Mutating a minibinder against an HNH endonuclease

An arginine on a strand, with two tryptophans for company, marked the binding site on this HNH endonuclease from Thermaceae. A target helix and loops bearing leucines and a second arginine extended the surface. Every structure and outcome described here was computed, and none was measured.

Target sequence: MSWREVLVIHKTLRGIGWESLLVDRGESGYRNEFLPDGRIVYPGEGLRGNQQPTGGNRILLEAYADKRPMRVFAREGPNRWCDLGKYRVEKVQYSWLPPERRYIYRFTLTPELSTDYESKLWL

Starting sequence of the 63-residue binder: FRLSKEELREAIELARDKPEDYVENVADYLVDNYSIEEIRRILSDFDEEVREKLMRAVEEQRR

A model of the two together, with the target as the first chain:
């Protein structure tokens, strides 16, 4: 998918939208962690100070509480995006980040498959 | 999450034909990631219609 196609669906320049997320496959460092089992650890929104339960963080906290699926788009290169399908927020952590000396959210996302027990690959 | 320069520029160009909610979203992103002088430099590459539309929204968000 092109960036323009993603933006038509995602509708915001922020990483966290109402029903979708933008992820980067590891170039930016602090943003995303792709786990071997196919889960994603997504850091919260906020560049300075302790992150707050507002804006995008509130969207993900509510998606966690409501079990609302989130569509995940991954940037794989210049103007190259992959639709990873639906994920759910299965865990929320608010924890100290030593290098930045502040608290951040970490949202654990798991693929929303027809059977969760079959998540052998990222697909 | 942070957009590439190319992604940001394409999103700015789209603001020409988008409703105010989109324009405010772009302005909000710019204010969160850049100084006012950086924003003016970024927008200087765009025509007057786009530049004025976004600068108005940026200035409103800084107040």

At the outset, the binder's N-terminal loop lay against target R75 and W81. Its first helix met target W3 and R4, and its second ran past target L7, T12, L13 and R14. Each mutant was made from, and compared with, the best design so far, called the baseline.

Y22F/D28S altered the second helix, where Y22 rested on target L7 and D28 formed a salt bridge with target R14. In the model, the pair appeared to improve binding, and it became the baseline. F22 kept the leucine contact, and binder S28 hydrogen-bonded to the arginine. Phenylalanine may have suited its nonpolar neighbour better, but neither mutation was tested alone.

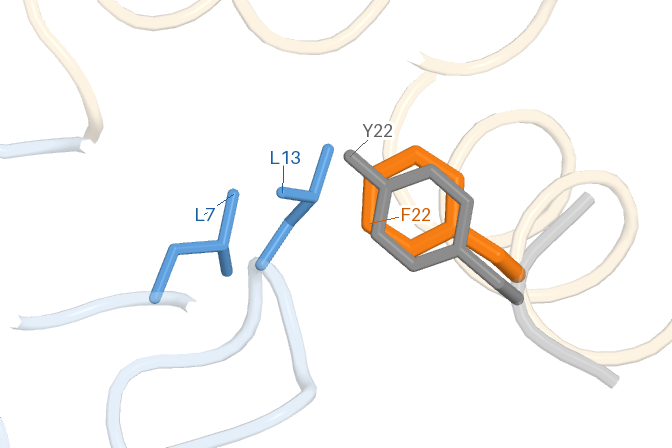
Y22F beside target L7 and L13, with the old side chain gray, the new one orange and target residues blue. Throughout, dashed lines are the polar contacts of just the one model drawn; some don't hold up in repeat predictions, and the text doesn't count them.

F1L/V26F changed F1, nestled among target G15, L22, V23, D24, R75 and W81, and second-helix V26, which touched target L13. The mutant showed far poorer predicted binding and was dropped. It could not be placed reliably on the target, so no contacts were available to explain the loss.

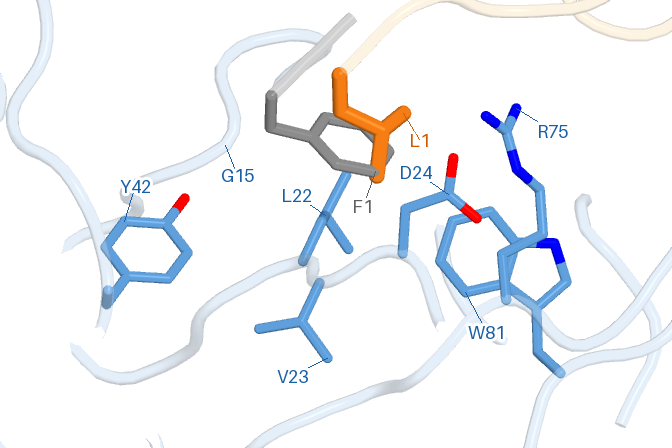
F1L among target G15, L22, R75 and W81.

S4D/L14R replaced a loop serine that grazed target R75 and a first-helix leucine that lay against target R4. Together they severely compromised predicted affinity and were discarded. No dependable binding arrangement emerged. Repulsion between the new arginine and target R4 was one possible cause, although S4D could have contributed.

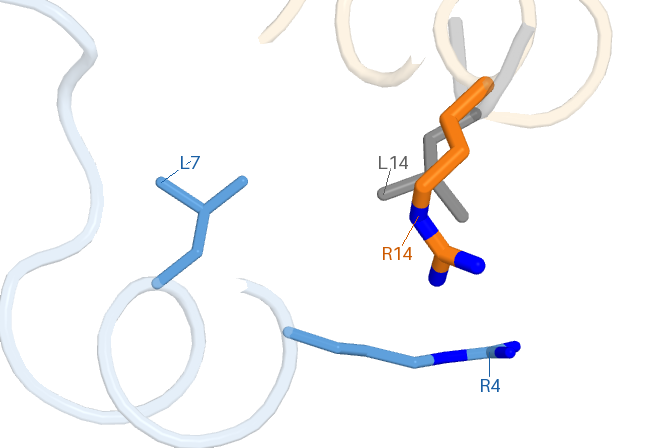
L14R beside target R4 and L7.

D21S/R63Q changed a second-helix residue and the C-terminal residue, neither in steady contact with the target. Set against the baseline, its computed binding was superior, and both mutations were kept. The new residues made no lasting contact either, leaving the gain unexplained.

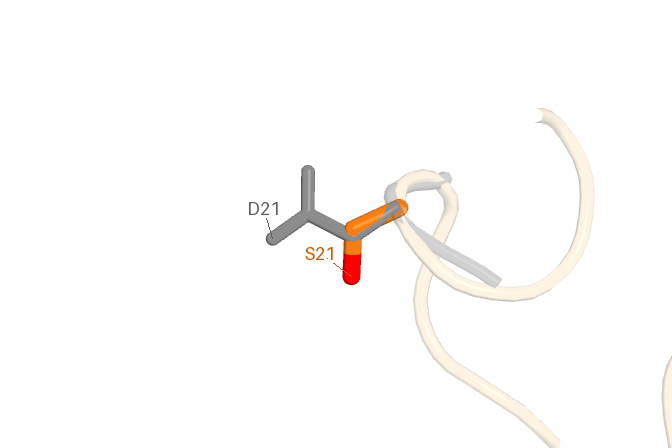
D21S, with no target residue near enough to draw.

F22M exchanged the ring lying on target L7 for a flexible chain. The modelled interface was likely worse, so F22 stayed. Methionine still reached the leucine, but binder N25 lost hydrogen bonds to target T12 and the L13 backbone while gaining one to the target K11 backbone. A rigid ring may have seated this helix better.

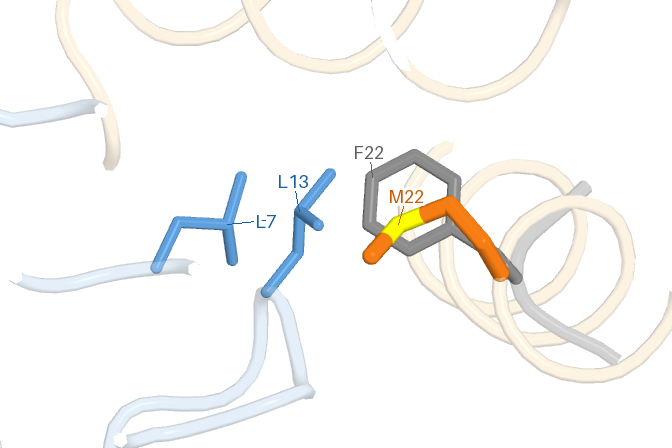
F22M beside target L7 and L13.

D45E lengthened an acidic side chain in the third helix that had no regular partner on the target. In the model, it left binding about the same and was not adopted. Glutamate likewise stayed out of the interface.

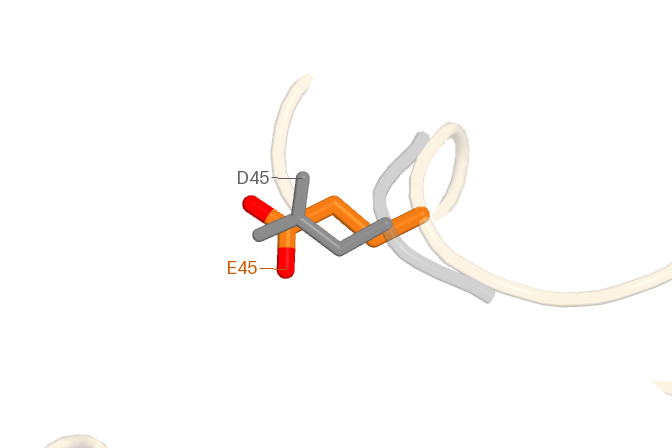
D45E, with no target residue close by.

L3P/R62M changed L3, in the loop against target W3 and L13, and R62, off the interface in the fourth helix. The mutant showed better predicted binding and became the baseline. P3 kept only the leucine contact, and M62 found no partner. Binder F1 traded target V23 for W3, and binder R2 gained a backbone hydrogen bond to target S28 and contact with target L47. Binder E7 lost its hydrogen bond to target W81, and binder E10 its packing against target R4. Proline may have stiffened the loop in a useful shape, though its effect was not isolated.

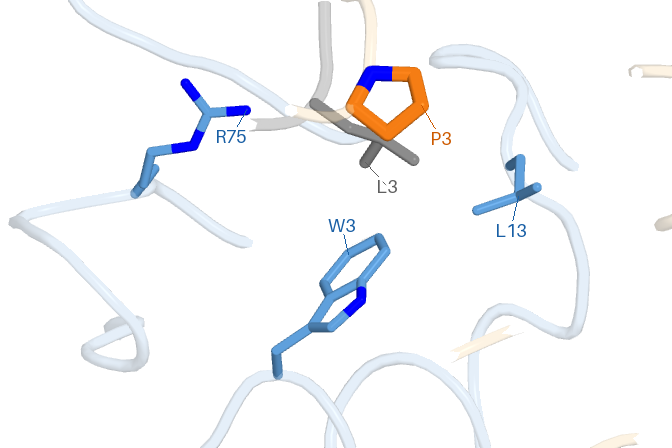
L3P beside target W3, L13 and R75.

R40E/Q61A altered residues in the third and fourth helices that lacked stable target contacts. With both introduced, predicted affinity was roughly conserved, and the baseline stood. Neither replacement engaged the target, which probably explained why even a charge reversal mattered little.

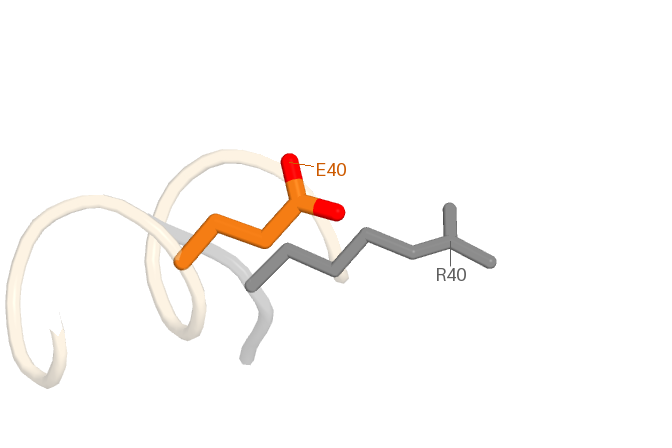
R40E, with no target residue in range.

E7R reversed the charge of a first-helix glutamate that formed a salt bridge with target R75 and held target W3 through packing and a backbone hydrogen bond. Against the baseline, its computed binding was far inferior, and E7 was retained. The mutant had no reliable placement, plausibly because two arginines now repelled where opposite charges had paired.

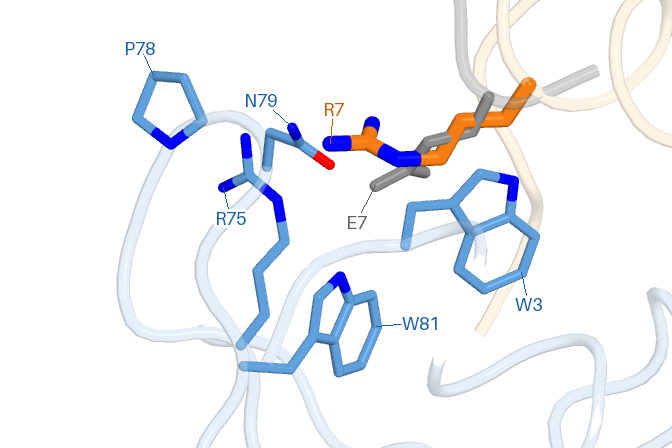
E7R near target W3, R75 and W81.

R2H/D32Y changed two charged residues. Loop residue R2 lay against target S28, Y30 and L47, with backbone hydrogen bonds to target S28 and R75, while second-helix D32 formed a salt bridge with target R14. The modelled interface was likely poorer, and the pair was set aside. H2 kept only the bond to target R75, Y32 merely brushed the target, and binder S28 lost its hydrogen bond to target R14. Either mutation could have been responsible.

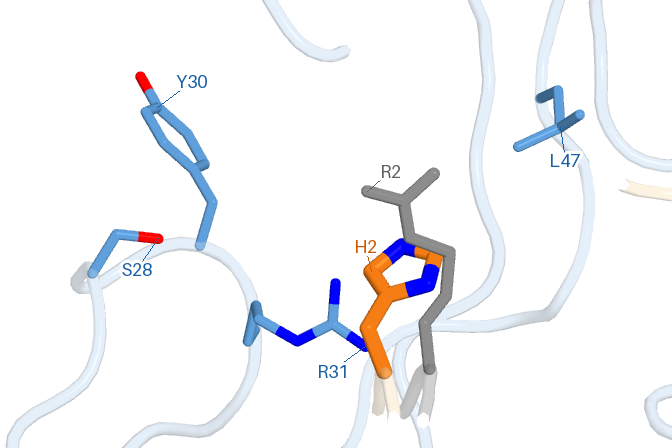
R2H near target S28, Y30 and L47.

E7R/F22D again replaced the partner of target R75, along with the ring touching target L7 and K11. In the model, binding appeared far worse, and neither mutation was kept. No trustworthy complex emerged. Since E7R alone had caused a large loss, the cost of aspartate could not be judged.

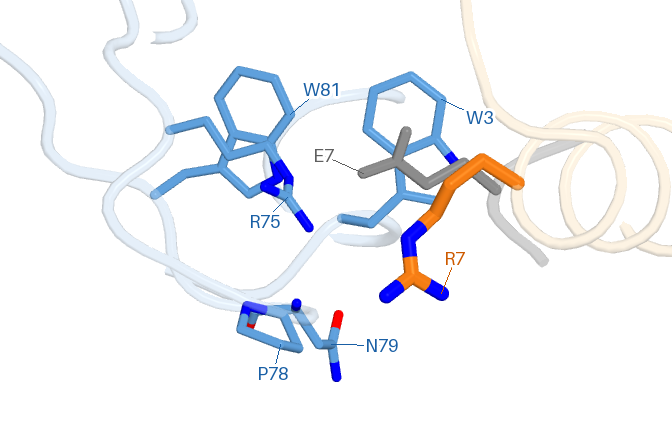
E7R, from the double mutant, near target W3, R75 and W81.

K18Q neutralised a loop lysine that only skimmed target V8. The mutant showed better predicted binding and was carried forward. Glutamine made no steady contact, so the contacts offered no explanation, although less positive charge might have helped near an arginine-rich site.

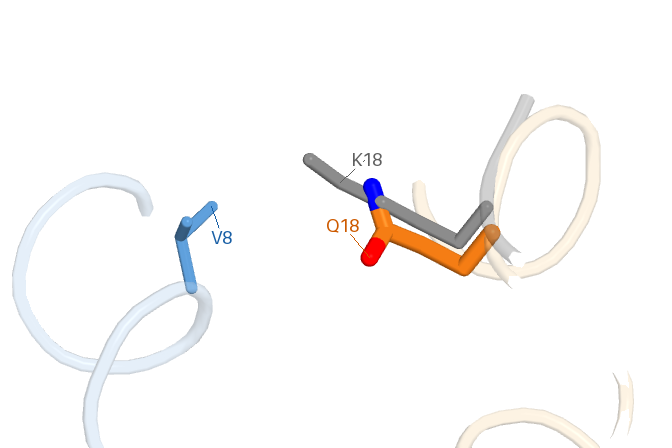
K18Q near target V8.

F1L, now alone, removed the ring that touched target W3, G15, L22, R75 and W81. Introduced into the binder, it reduced predicted affinity and was rejected. Leucine lost target W3 and G15 while picking up V23 and D24, and binder R2 let go of target S28 and L47. The ring therefore seemed to position its neighbour as well as fill the site. The larger loss with F1L/V26F suggested that V26F had added harm, albeit on a different baseline.

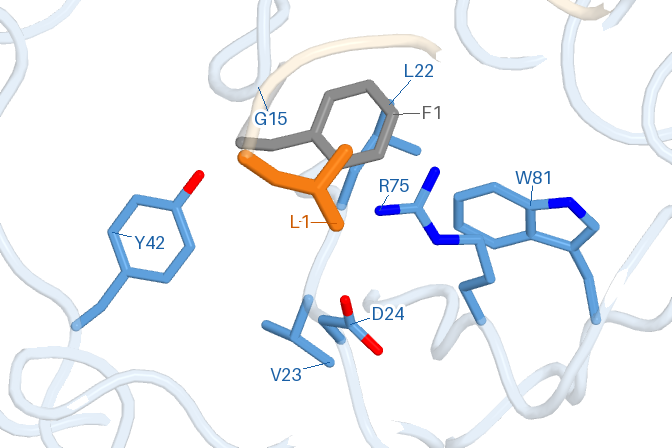
F1L among target G15, L22, V23, D24, R75 and W81.

A11G removed a first-helix methyl group that rested on target L13. Compared with the baseline, its computed binding was superior, and it was adopted. G11 only grazed target W3, L7 and L13, and binder P3 lost contact with that last leucine, but binder S28 gained a backbone hydrogen bond to target R14. Glycine usually destabilises a helix, yet here the extra room may have let the binder settle more favourably.

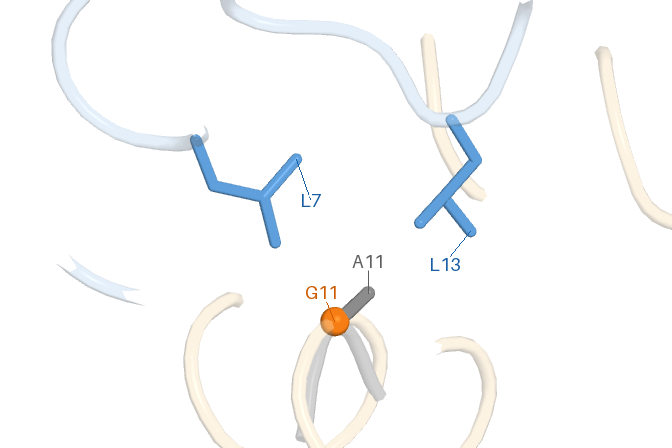
A11G beside target L7 and L13.

R2K/E7V changed the arginine lying on target S28 and L47 and the glutamate engaging target W3 and R75. The modelled interface was likely far worse, and the baseline held. K2 kept a backbone bond to target S28 but shifted onto target Y30, and V7 held the tryptophan without the salt bridge. Binder E6 paired with target R75 instead, while binder F1 lost target W3 and R75. The substitute bridge apparently could not offset the combined disruption.

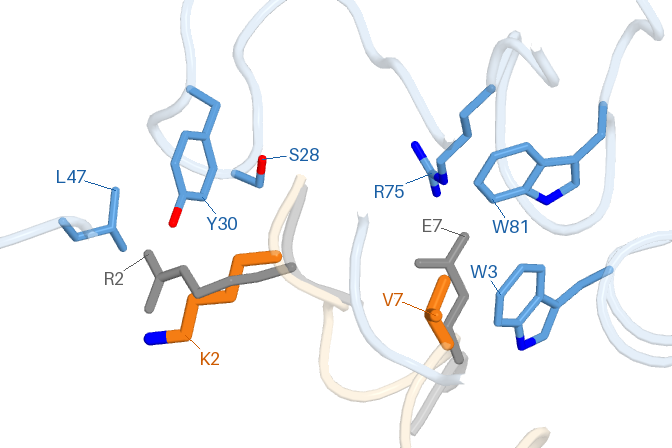
R2K/E7V with target W3, S28, Y30, L47 and R75.

G11Y put a large ring where glycine had scarcely met target W3, L7 and L13. In the model, it appeared to weaken binding greatly, so G11 remained. Tyrosine pressed against target L7, T12 and L13, and binder P3 and L8 gained contact with target L13. However, binder F1 lost target G15 and D24, and binder R2 lost its backbone bond to target S28. The bulk probably displaced the N-terminal loop, consistent with glycine's advantage over alanine.

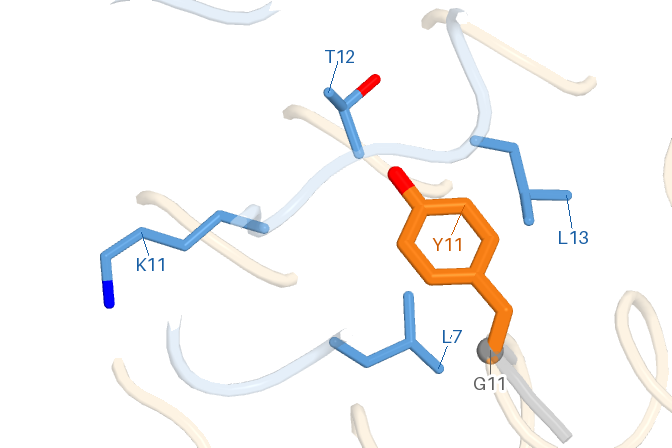
G11Y among target L7, K11, T12 and L13.

Y29L replaced a second-helix tyrosine that leaned on target L13. The mutant showed poorer predicted binding and was not kept. Leucine touched both target L13 and R14, so no lost contact explained the result. The broad aromatic face may simply have fitted better.

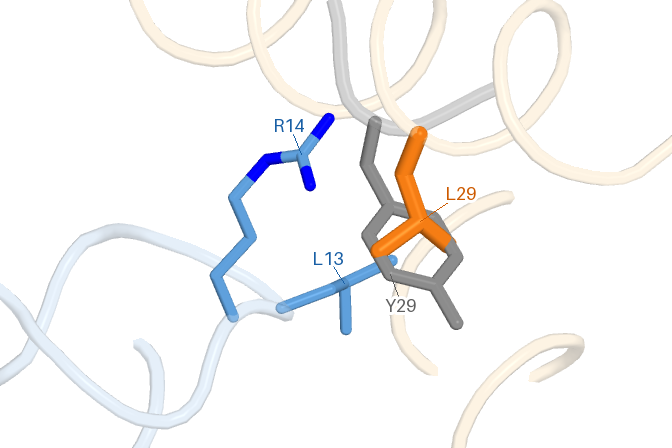
Y29L beside target L13 and R14.

F1L/R2N changed both the ring among target W3, G15, L22, D24, R75 and W81 and the arginine engaging target S28, L47 and R75. Together the mutations lowered predicted affinity and were discarded. L1 gained target V23 but lost G15 and both tryptophans, and N2 retained only a glancing contact with target R75. Because F1L alone was unfavourable, asparagine's share was uncertain.

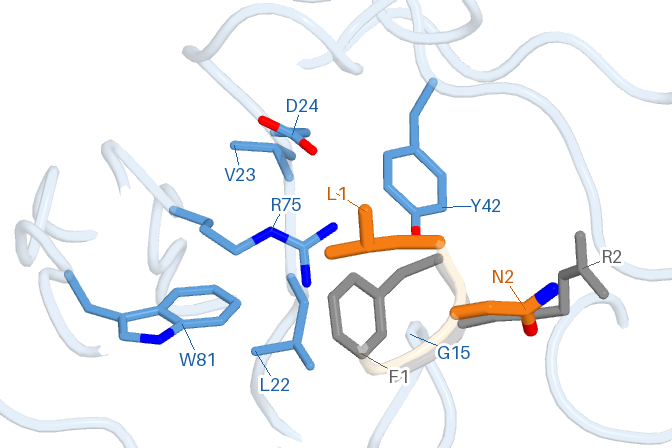
F1L/R2N near target G15, L22, D24, R75 and W81.

E7W/S28W put tryptophans in place of the binder's polar partners for target R75 and R14. Set against the baseline, its computed binding was far inferior, and it was dropped. W7 touched target W3, R75 and W81, and W28 touched target R14 and G55, but the former salt bridge and serine hydrogen bonds were gone. Binder F1 and R2 also lost their hold on target R75. Added packing seemed a poor exchange for these interactions, though neither mutation was isolated.

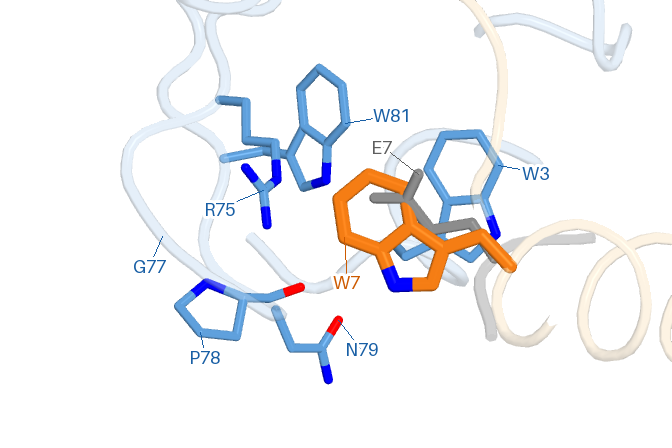
E7W near target W3, R75 and W81.

The best design overall was thus the baseline established by A11G, carrying L3P/A11G/K18Q/D21S/Y22F/D28S/R62M/R63Q. Its predicted binding was far better than that of the starting design, and its interface was modelled with confidence.

Final sequence: FRPSKEELREGIELARDQPESFVENVASYLVDNYSIEEIRRILSDFDEEVREKLMRAVEEQMQ

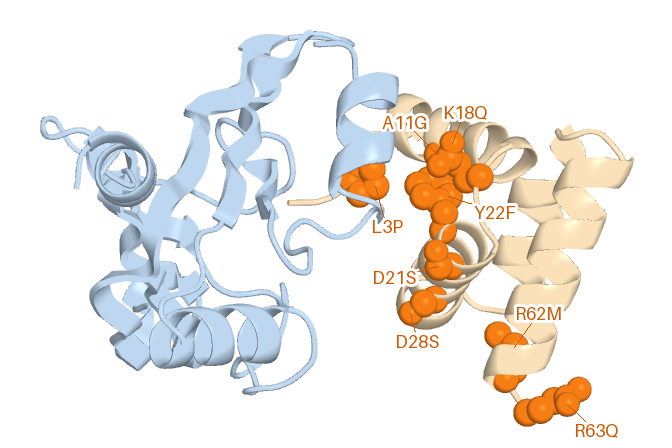
The final complex, with the target pale blue, the binder pale orange and side chains that differ from the start as orange spheres.

The predictions favoured a binder anchored around target R75 and its neighbouring tryptophans. That meant phenylalanine at binder position 1, glutamate at 7 for the salt bridge, and a loop that laid R2 against target S28 and L47, perhaps helped by proline at 3. Position 11 did best with no side chain. Along the helices, the preferred design covered target L7 with the nonpolar L14 and F22, met target L13 with V26 and the aromatic Y29, and offered target R14 the polar pair of binder S28 and D32.

The predictions argued against positive charge at binder position 7, bulk at 11, and the replacement of rings by leucine at 1 or 29 or by methionine at 22. Mutations at 2, 4, 14, 26 and 32, and tryptophan at 28, fared poorly only in pairs, making them less certain warnings. Positions away from the interface tolerated change, and sometimes accompanied predicted gains that direct contacts did not explain.